# Shaping an antibody interface on dynein light chain Tctex-type 3

The surface that this antibody covers on dynein light chain Tctex-type 3, from Boreoeutheria, spans two helical stretches and part of the loop between them. It mixes acidic and basic side chains with polar groups, hydrophobic spots and glycines that leave the backbone accessible.

Target sequence: MEEYHRHCDEVGFNADEAHNIVKECVDGVLGGEDYNQNNINQWTASIVEQSLTHLVKLGKAYKYIVTCAVVQRSAYGFHTASSCFWDTTSDGTCTVRWENRTMNCIVNVFAIAIVL

Starting antibody Fv: VH: EVQLQESGPSLVKPSQTLSLTCSVTGDSISDSYGSWIRKFPGNKLEYMGYISSSGETSYHPSLKSRISITRDTSKNQHYLQLSSVTTEDTATYYCANGYPRYWGEGTLVTVSA VL: DIVLTQSPATLSVTPGDSVSLSCRASQSVVKTGHWYQQKSHESPRLLIKYAFIRTSGIPSRFSGSGSGTDFTLSINSVETEDFGMYFCQQRFSSPYTFGGGTKLEIK

In silico complex, binder last:
């Protein structure tokens, strides 16, 4: 018997659900686009805003932190890391990696349960 | 470059099932939504539903009892089935990829006796 | 379902005019409004996504604005190839819905 990735009826971060939400937002903003220095700031901000909008619409009791990096694809590579010290039974994270021929996009979602 | 092409019958009789195929090239249907949109006479567009990259479906409530959207990732195709059609289902049917970003050419389907 | 109402239904203009097309949602869709163009005998093409983001390859004379319930597509100095149908769409809440369209035609 495997434990839930989240606790009981009221609290639990669904990483797969969040991943799908964020991926849809990234696809909506960047899909079919090539890297463009003049648009990249607008795109990056829109991905964050749209991701937050749809995550909040889920109506779950979380505070969200969403970060987005969009990087022009290159041979030099791009590496990131993140770490959290929190309540692993109620808090959660997901990382969405997206790429096309000219860009890499990494979105992190950190969901901190609102304990009442 | 992403291209989509609808195929299927242009004439369907009332009460039959309309079946259409969307063939996709230039992208994998495993990586994006496959959706169906129809345009009625009079230029009214209706978003019929989609199949997600994970294979989950969502349908317009008015069609839920008679619509099915499926896919075959090995053929890079997705499919529309609409059962129990009436003359009110006469429309140009488009398949699309993304949100939708890329649309097929559309195929006119006429429902008549 | 979120109803999108486009106005005017038809807009007759001369090339070189600047125009604005309106889309009103029955409830807030935040910035999830999108704009499509469909010319005669062609498939729709996405012009503007997320209220204000112009799709790659779309001329700069097209711009979008608005948030909440009111969205506007602006065409600065209409060209002859711009005549056709324009549709708005919301992708805030399923089912995703389209407006009834605005026909842009030559005066």
């Amino acid at each position: 018997m495997e434990e839930y990735h989240r606790h009981c009826d009221e609290v639990g971060f669904n990483a797969d659900e969040a991943h799908n939400i964020v991926k849809e937002c990234v696809d909506g903003v960047l899909g079919g686009e090539d890297y463009n220095q003049n648009n990249i700031n607008q795109w990056t901000a829109s991905i964050v805003e749209q991701s937050l909008t749809h995550l909040v619409k889920l109506g779950k009791a979380y505070k969200y932190i969403v970060t987005c990096a969009v990087v022009q694809r290159s041979a030099y590579g791009f590496h990131t890391a993140s770490s959290c010290f929190w309540d692993t039974t109620s808090d959660g994270t997901c990382t969405v990696r997206w790429e096309n021929r000219t860009m890499n996009c990494i979105v992190n979602v950190f969901a901190i349960a609102i304990v009442l | 470059e992403v291209q989509l092409q609808e195929s299927g019958p242009s004439l369907v009789k009332p009460s039959q099932t309309l079946s259409l195929t969307c063939s996709v090239t230039g992208d994998s249907i495993s990586d994006s939504y496959g959706s169906w949109i129809r345009k009625f006479p009079g230029n009214k567009l209706e978003y019929m539903g989609y199949i997600s990259s994970s294979g989950e479906t969502s349908y317009h409530p008015s069609l839920k009892s008679r619509i099915s959207i499926t896919r075959d990732t090995s053929k890079n195709q997705h499919y529309l089935q609409l059962s129990s059609v009436t003359t009110e289902d006469t429309a140009t049917y488009y398949c699309a990829n993304g949100y939708p970003r890329y649309w097929g050419e559309g195929t006119l389907v006429t429902v008549s006796a | 379902d979120i109803v999108l109402t486009q106005s005017p239904a038809t807009l007759s203009v001369t090339p070189g005019d600047s125009v604005s097309l309106s889309c009103r949602a029955s409830q807030s869709v935040v910035k999830t409004g999108h704009w499509y163009q469909q010319k005669s005998h062609e498939s729709p093409r996405l012009l503007i996504k997320y209220a204000f983001i112009r799709t790659s390859g779309i001329p700069s004379r097209f711009s979008g604005s608005g948030s909440g319930t009111d969205f506007t597509l602006s065409i600065n100095s209409v060209e002859t190839e711009d005549f056709g149908m324009y549709f708005c769409q919301q992708r805030f809440s399923s089912p995703y819905t389209f407006g009834g369209g605005t026909k842009l035609e030559i005066k």

Nothing here has been assayed: the structures and all effects on binding are computed predictions. Binder residues carry H: for the heavy chain or L: for the light chain, and target residues have no prefix. Numbering runs sequentially along each chain. Each design is built on, and compared with, the best one so far, called the reference.

## 1. H:Y33D

As far as binding the target goes, H:Y33D is predicted to be detrimental. In the reference, H:Tyr33 of CDR-H1 rests against target Glu24. The variant cannot be placed reliably, but aspartate removes the ring and would bring a negative charge near another, which may explain the loss. The starting design remains the reference.

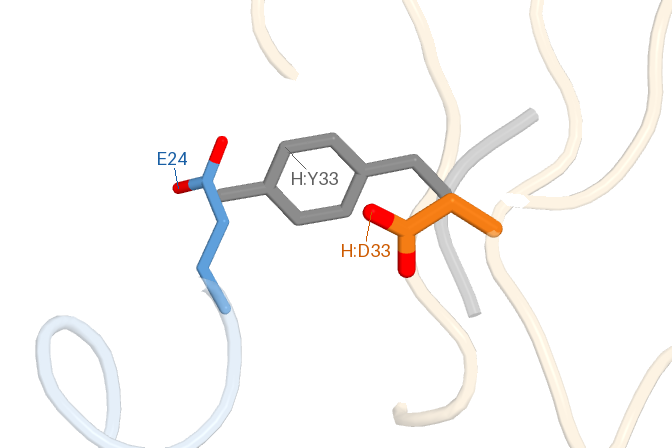
H:Y33D beside target Glu24, with the old side chain in gray, the new one in orange and the target's residues in blue. Throughout, dashed lines are the polar contacts of just the one model drawn; the text counts only contacts that most of the models share.

## 2. H:R101F and L:F92A

Carrying H:R101F and L:F92A, the antibody is predicted to be a much weaker binder than the reference. H:Arg101 in CDR-H3 forms a salt bridge with Glu33 and hydrogen-bonds to the backbone of Gly31 and Gly32. L:Phe92 in CDR-L3 lies against Thr53 and Lys57. The new contacts are uncertain, though phenylalanine cannot supply arginine's polar bonds and alanine offers little packing surface. Either replacement could be responsible, and neither is kept.

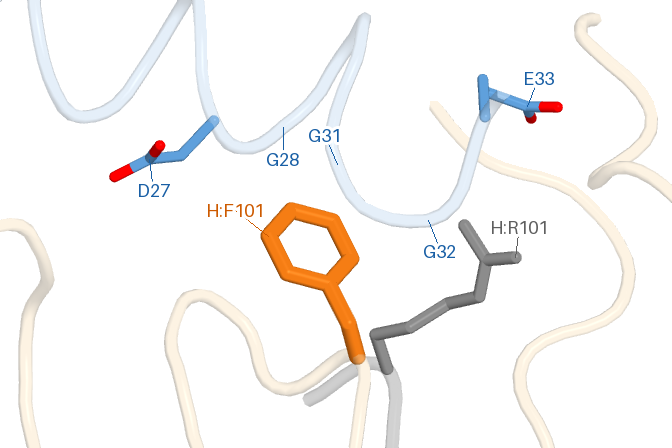
H:R101F with target Asp27, Gly28, Gly31, Gly32 and Glu33.

## 3. H:R101K and L:Y50I

Computationally, the design carrying H:R101K and L:Y50I binds unfavorably compared with the reference. L:Tyr50 in CDR-L2 covers Gly28, Val29 and Gln50, bridging both helical stretches. Without a dependable structure, chemistry offers two possible reasons: isoleucine lacks that broad ring, and lysine keeps arginine's charge but not its forked hydrogen-bonding group. Both replacements are dropped.

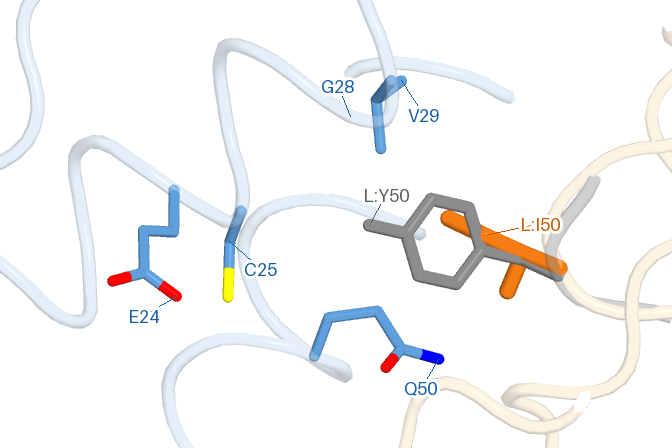
L:Y50I laid onto the reference pose, near target Gly28, Val29 and Gln50.

## 4. H:R101D and L:Y50L

For target binding, the pairing of H:R101D and L:Y50L is expected to be detrimental. Aspartate reverses the charge that complements Glu33, while leucine offers no flat face to Gly28 and Val29. Both are plausible costs, but they cannot be separated, and the variant's position is unresolved. The reference stands.

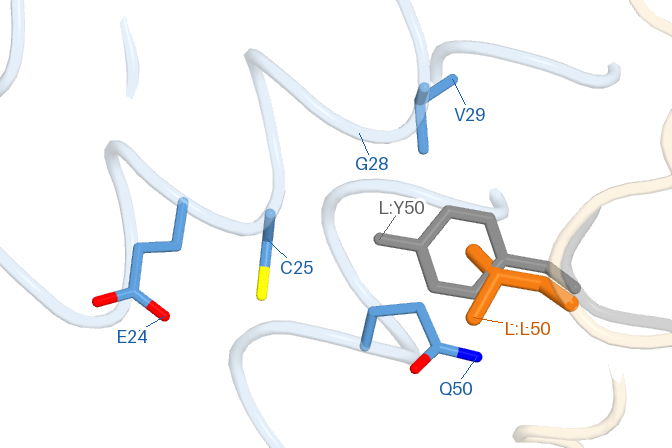
L:Y50L overlaid on the reference pose, with target Gly28, Val29 and Gln50.

## 5. L:Y50T and L:F92D

With L:Y50T and L:F92D, the antibody is modelled as a far weaker binder than the reference. Small polar side chains replace the ring over Gly28, Val29 and Gln50 and the ring against Thr53 and Lys57. Aspartate might seem a natural partner for Lys57, but no trustworthy arrangement emerges to support that pairing. Lost packing is a likely cause, and the design is discarded.

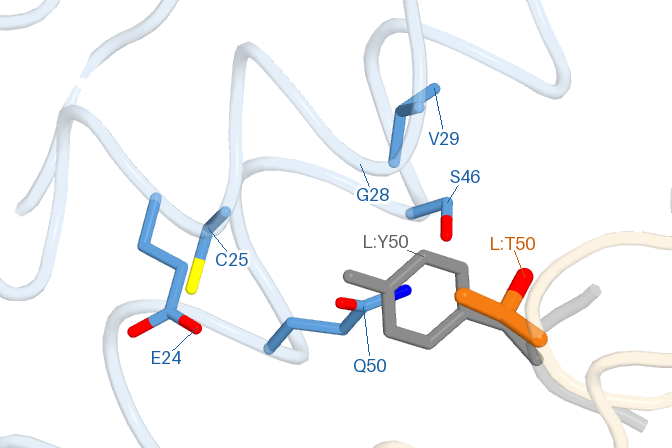
L:Y50T among target Gly28, Val29, Ser46 and Gln50.

## 6. L:F92Y

In the computation, the design carrying L:F92Y binds favorably compared with the reference. Tyrosine preserves phenylalanine's packing against Thr53 and Lys57, along with the backbone hydrogen bond to Lys57. Elsewhere, L:Lys31 gains a backbone hydrogen bond to Gln50. The added hydroxyl has no evident bonding partner on the target, so the benefit may come from a subtle change in how the light chain sits. This design becomes the reference.

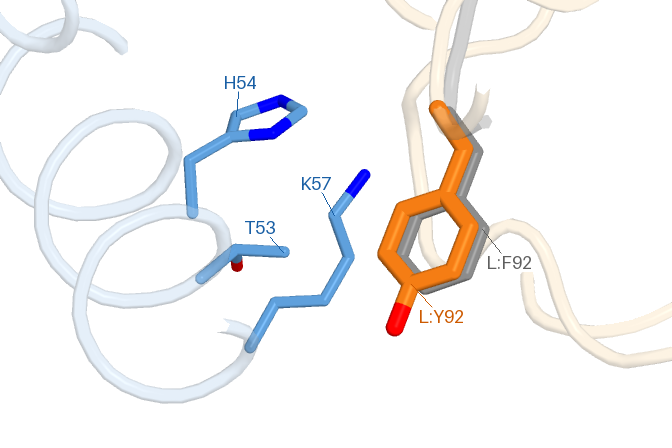
L:F92Y next to target Thr53, His54 and Lys57.

## 7. L:I53V

Where binding is concerned, L:I53V is predicted to be strongly detrimental. L:Ile53 in CDR-L2 nestles against Gln42 and Trp43. Valine is only one carbon smaller, yet the variant has no reliable placement on the target. The shorter side chain may fail to reach across this patch. Isoleucine stays in the reference.

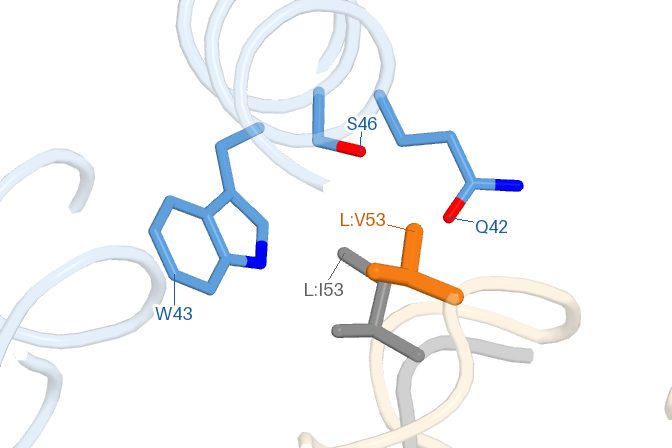
L:I53V with target Gln42, Trp43 and Ser46.

## 8. L:Y50H

Carrying L:Y50H, the antibody is expected to be a much weaker binder than the reference. Here L:Tyr50 changes alone, so the loss belongs to this position. Histidine's contacts are uncertain, but its smaller, more polar ring probably covers Gly28, Val29 and Gln50 less well. A need for tyrosine's broad ring also fits the earlier designs with isoleucine, leucine and threonine. Tyrosine is retained.

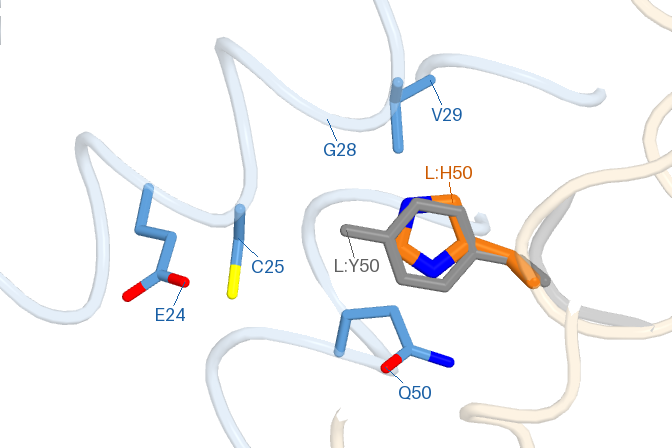
L:Y50H superimposed on the reference pose, by target Gly28, Val29 and Gln50.

## 9. L:K31R and L:S93R

Computationally, the design with L:K31R and L:S93R binds very unfavorably compared with the reference. L:Lys31 in CDR-L1 has a salt bridge to Glu49 and its backbone bond to Gln50, while L:Ser93 in CDR-L3 only grazes Lys57. The new geometry is unclear. One arginine could disturb the salt bridge, and the other could crowd or repel Lys57. Neither is carried forward.

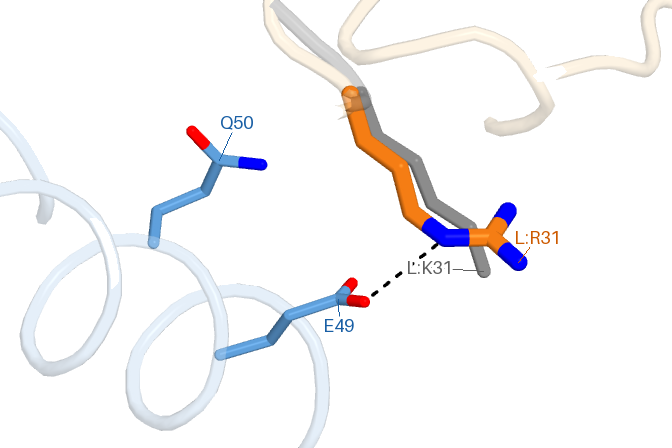
L:K31R beside target Glu49 and Gln50.

## 10. L:R91N

As far as binding goes, L:R91N is computed to be highly detrimental. In the reference, L:Arg91 of CDR-L3 forms a salt bridge with Glu24. Asparagine is shorter and uncharged, so losing that pairing is the likely reason, although the variant's contacts cannot be established. The reference is unchanged.

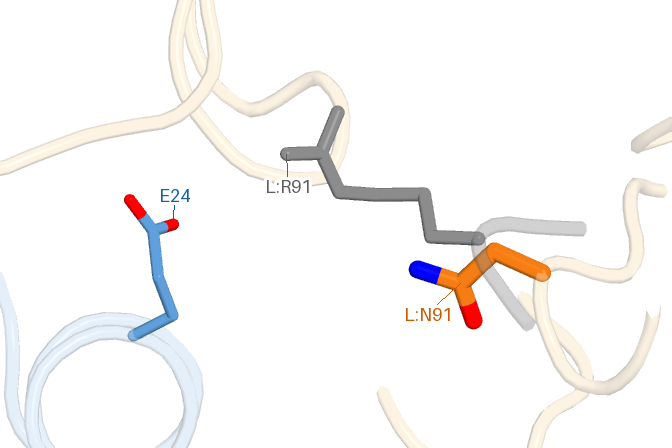
L:R91N with target Glu24.

## 11. L:T55I

With L:T55I, the antibody is predicted to bind far more weakly than the reference. L:Thr55 in CDR-L2 makes only marginal contact with Glu33, and the variant yields no credible pose. A hydrophobic group may suit this charged neighborhood poorly, but the contacts do not explain so large a loss. Threonine stays.

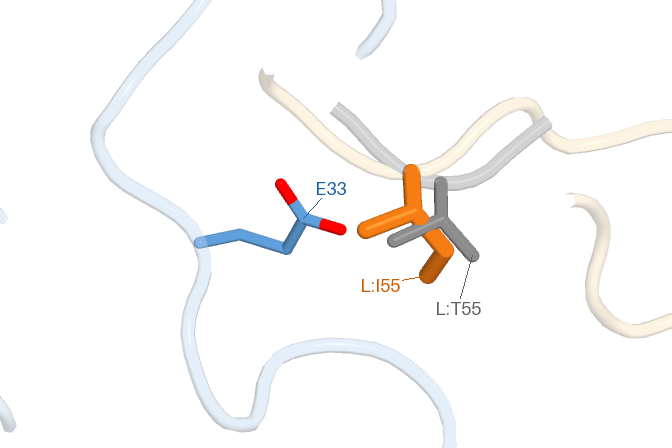
L:T55I near target Glu33.

## 12. L:S56D

As modelled, the design carrying L:S56D binds much less favorably than the reference. L:Ser56 in CDR-L2 hydrogen-bonds to Glu33. A serine hydroxyl can donate a hydrogen bond to a carboxylate, whereas aspartate would repel one. This probably accounts for the result, though the new arrangement is in doubt. The replacement is rejected.

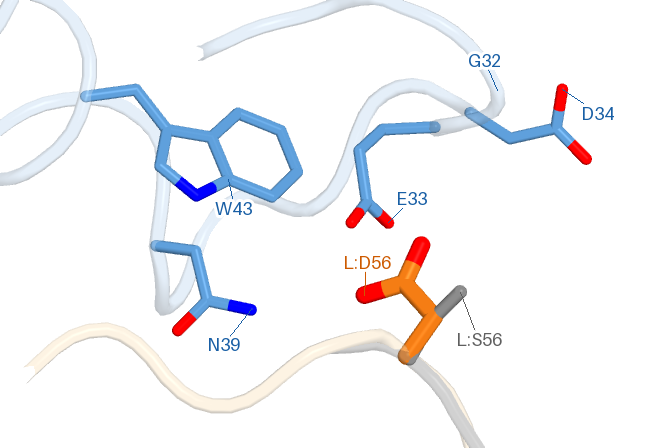
L:S56D laid onto the reference pose, with target Gly32, Glu33, Asp34, Asn39 and Trp43.

## 13. H:Y102H and L:Y96S

For binding the target, H:Y102H together with L:Y96S is predicted to be detrimental. H:Tyr102 in CDR-H3 brushes Gly32, and L:Tyr96 in CDR-L3 hydrogen-bonds to Glu24. Neither new residue keeps a consistent contact with the target. Serine has a hydroxyl but presumably cannot reach Glu24, although its share of the loss is unknown. Both tyrosines remain.

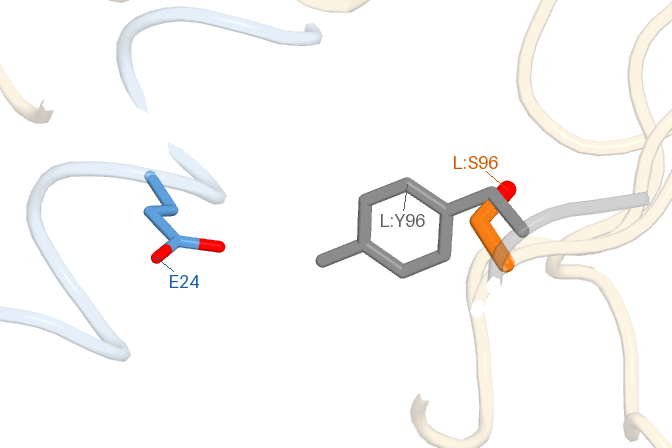
L:Y96S beside target Glu24.

## 14. L:R54L

Carrying L:R54L, the antibody is expected to be a stronger binder than the reference. Neither arginine nor leucine at this CDR-L2 position touches the target persistently, so direct contacts do not explain the gain. An indirect effect on the loop's shape or charge is possible. The new reference contains L:F92Y and L:R54L.

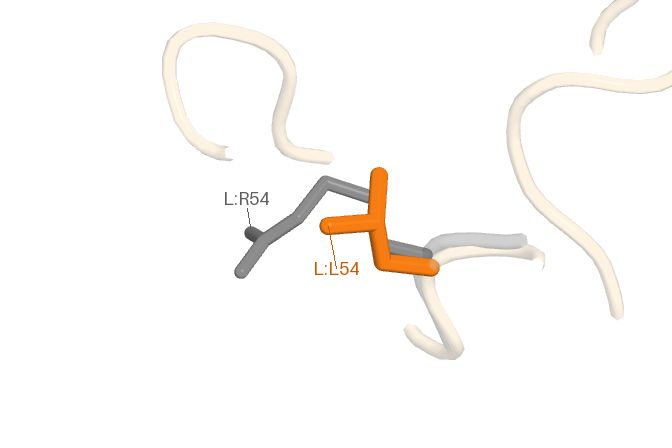
L:R54L, with no target residue close enough to draw.

## 15. L:S94T

Computationally, the design carrying L:S94T binds comparably to the reference. L:Ser94 in CDR-L3 has no lasting contact with the target, and neither does threonine. The extra methyl group apparently finds nothing to engage or obstruct. The reference keeps serine.

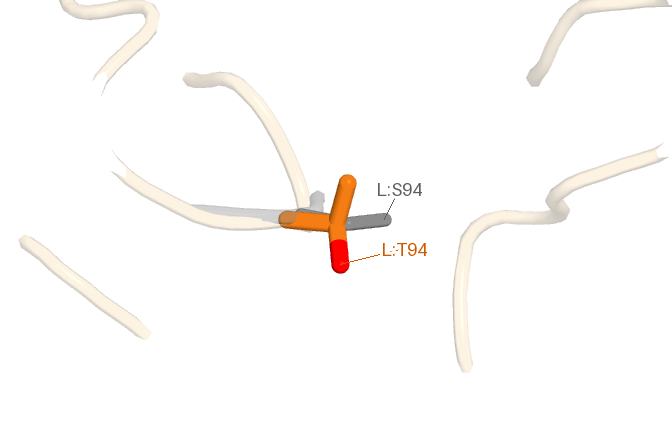
L:S94T, with no target residue near enough to show.

## 16. L:Y92E

In terms of binding, L:Y92E is predicted to be severely detrimental. It removes the ring lying against Thr53 and Lys57, and leaves the binding geometry uncertain. Like the earlier paired designs with alanine and aspartate, this single replacement suggests that the site needs aromatic packing more than an opposite charge. A lysine has a long hydrocarbon stem on which a ring can rest. Tyrosine is kept.

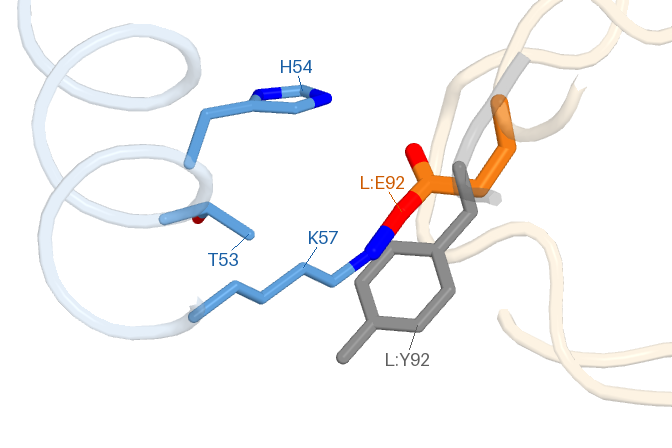
L:Y92E with target Thr53, His54 and Lys57.

## 17. L:I53L

With L:I53L, the antibody is modelled as a stronger binder than the reference. Leucine maintains the contacts with Gln42 and Trp43 and also reaches Val29. It is the same size as isoleucine but branches farther from the backbone. Taken with the loss for valine, this suggests that the patch rewards hydrophobic bulk held farther out. L:I53L joins the reference.

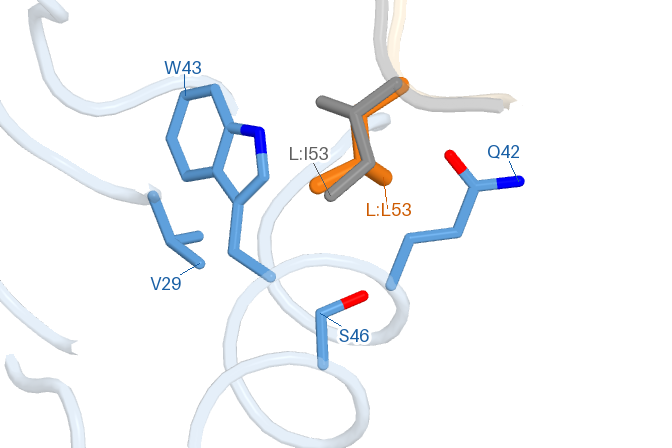
L:I53L among target Val29, Gln42, Trp43 and Ser46.

## 18. H:P100G and L:T32N

In the computation, the design carrying H:P100G and L:T32N binds favorably compared with the reference. In CDR-L1, L:Thr32 only skims Gln50 and His54, whereas L:Asn32 hydrogen-bonds to His54. Neither H:Pro100 nor H:Gly100 in CDR-H3 engages the target steadily.

Elsewhere, H:Asp31 gains a backbone hydrogen bond to Lys23, while H:Ser53 loses its hydrogen bond to Lys23 and L:Lys31 its backbone bond to Gln50. The amide's reach may help, as may glycine's flexibility, but neither replacement can be credited alone. Both are carried forward.

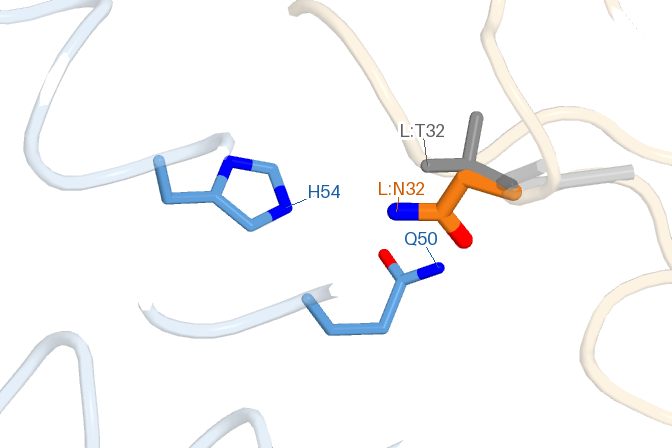
L:T32N beside target Gln50 and His54.

## The resulting antibody

Design 18 is the best overall, combining H:P100G, L:T32N, L:I53L, L:R54L and L:F92Y. It is predicted to bind far better than the starting antibody, and confidence in its modelled interface is moderate.

Final sequence: VH: EVQLQESGPSLVKPSQTLSLTCSVTGDSISDSYGSWIRKFPGNKLEYMGYISSSGETSYHPSLKSRISITRDTSKNQHYLQLSSVTTEDTATYYCANGYGRYWGEGTLVTVSA VL: DIVLTQSPATLSVTPGDSVSLSCRASQSVVKNGHWYQQKSHESPRLLIKYAFLLTSGIPSRFSGSGSGTDFTLSINSVETEDFGMYFCQQRYSSPYTFGGGTKLEIK

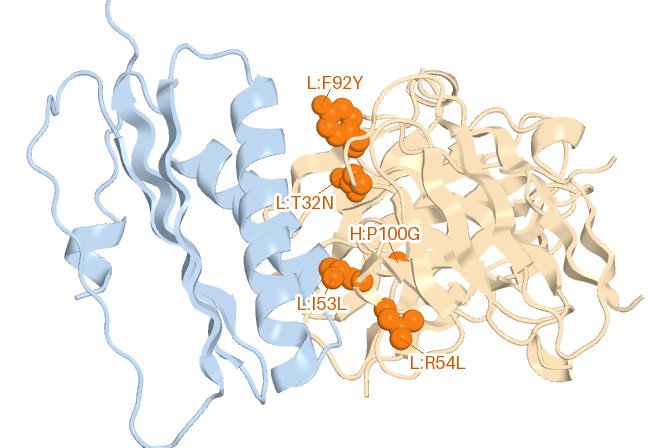
The whole final complex, with the target in pale blue, the binder in pale orange and the side chains that differ from the start as orange spheres.

## What this target wants from a binder

Over the helices, the predictions favor broad aromatic rings: L:Tyr50 on Gly28, Val29 and Gln50, L:Tyr92 on Thr53 and Lys57, and H:Tyr33 on Glu24. At the patch formed by Val29, Gln42 and Trp43, they prefer L:Leu53 to isoleucine, and isoleucine to valine.

Near the target's acidic residues, they favor positive charges and hydrogen-bond donors. Single replacements support L:Arg91 for Glu24 and L:Ser56 for Glu33. Support for H:Arg101 at Glu33, L:Lys31 at Glu49 and L:Tyr96 at Glu24 comes from paired replacements, and the framework salt bridge from L:Lys49 to Glu33 is untested. The predictions also favor L:Asn32 at His54 in combination with H:Gly100, and L:Leu54 despite its lack of steady target contact.

They argue against placing acidic side chains near Glu24 or Glu33, shrinking the interface rings, trading a ring for a negative charge beside Lys57, or putting isoleucine in place of L:Thr55.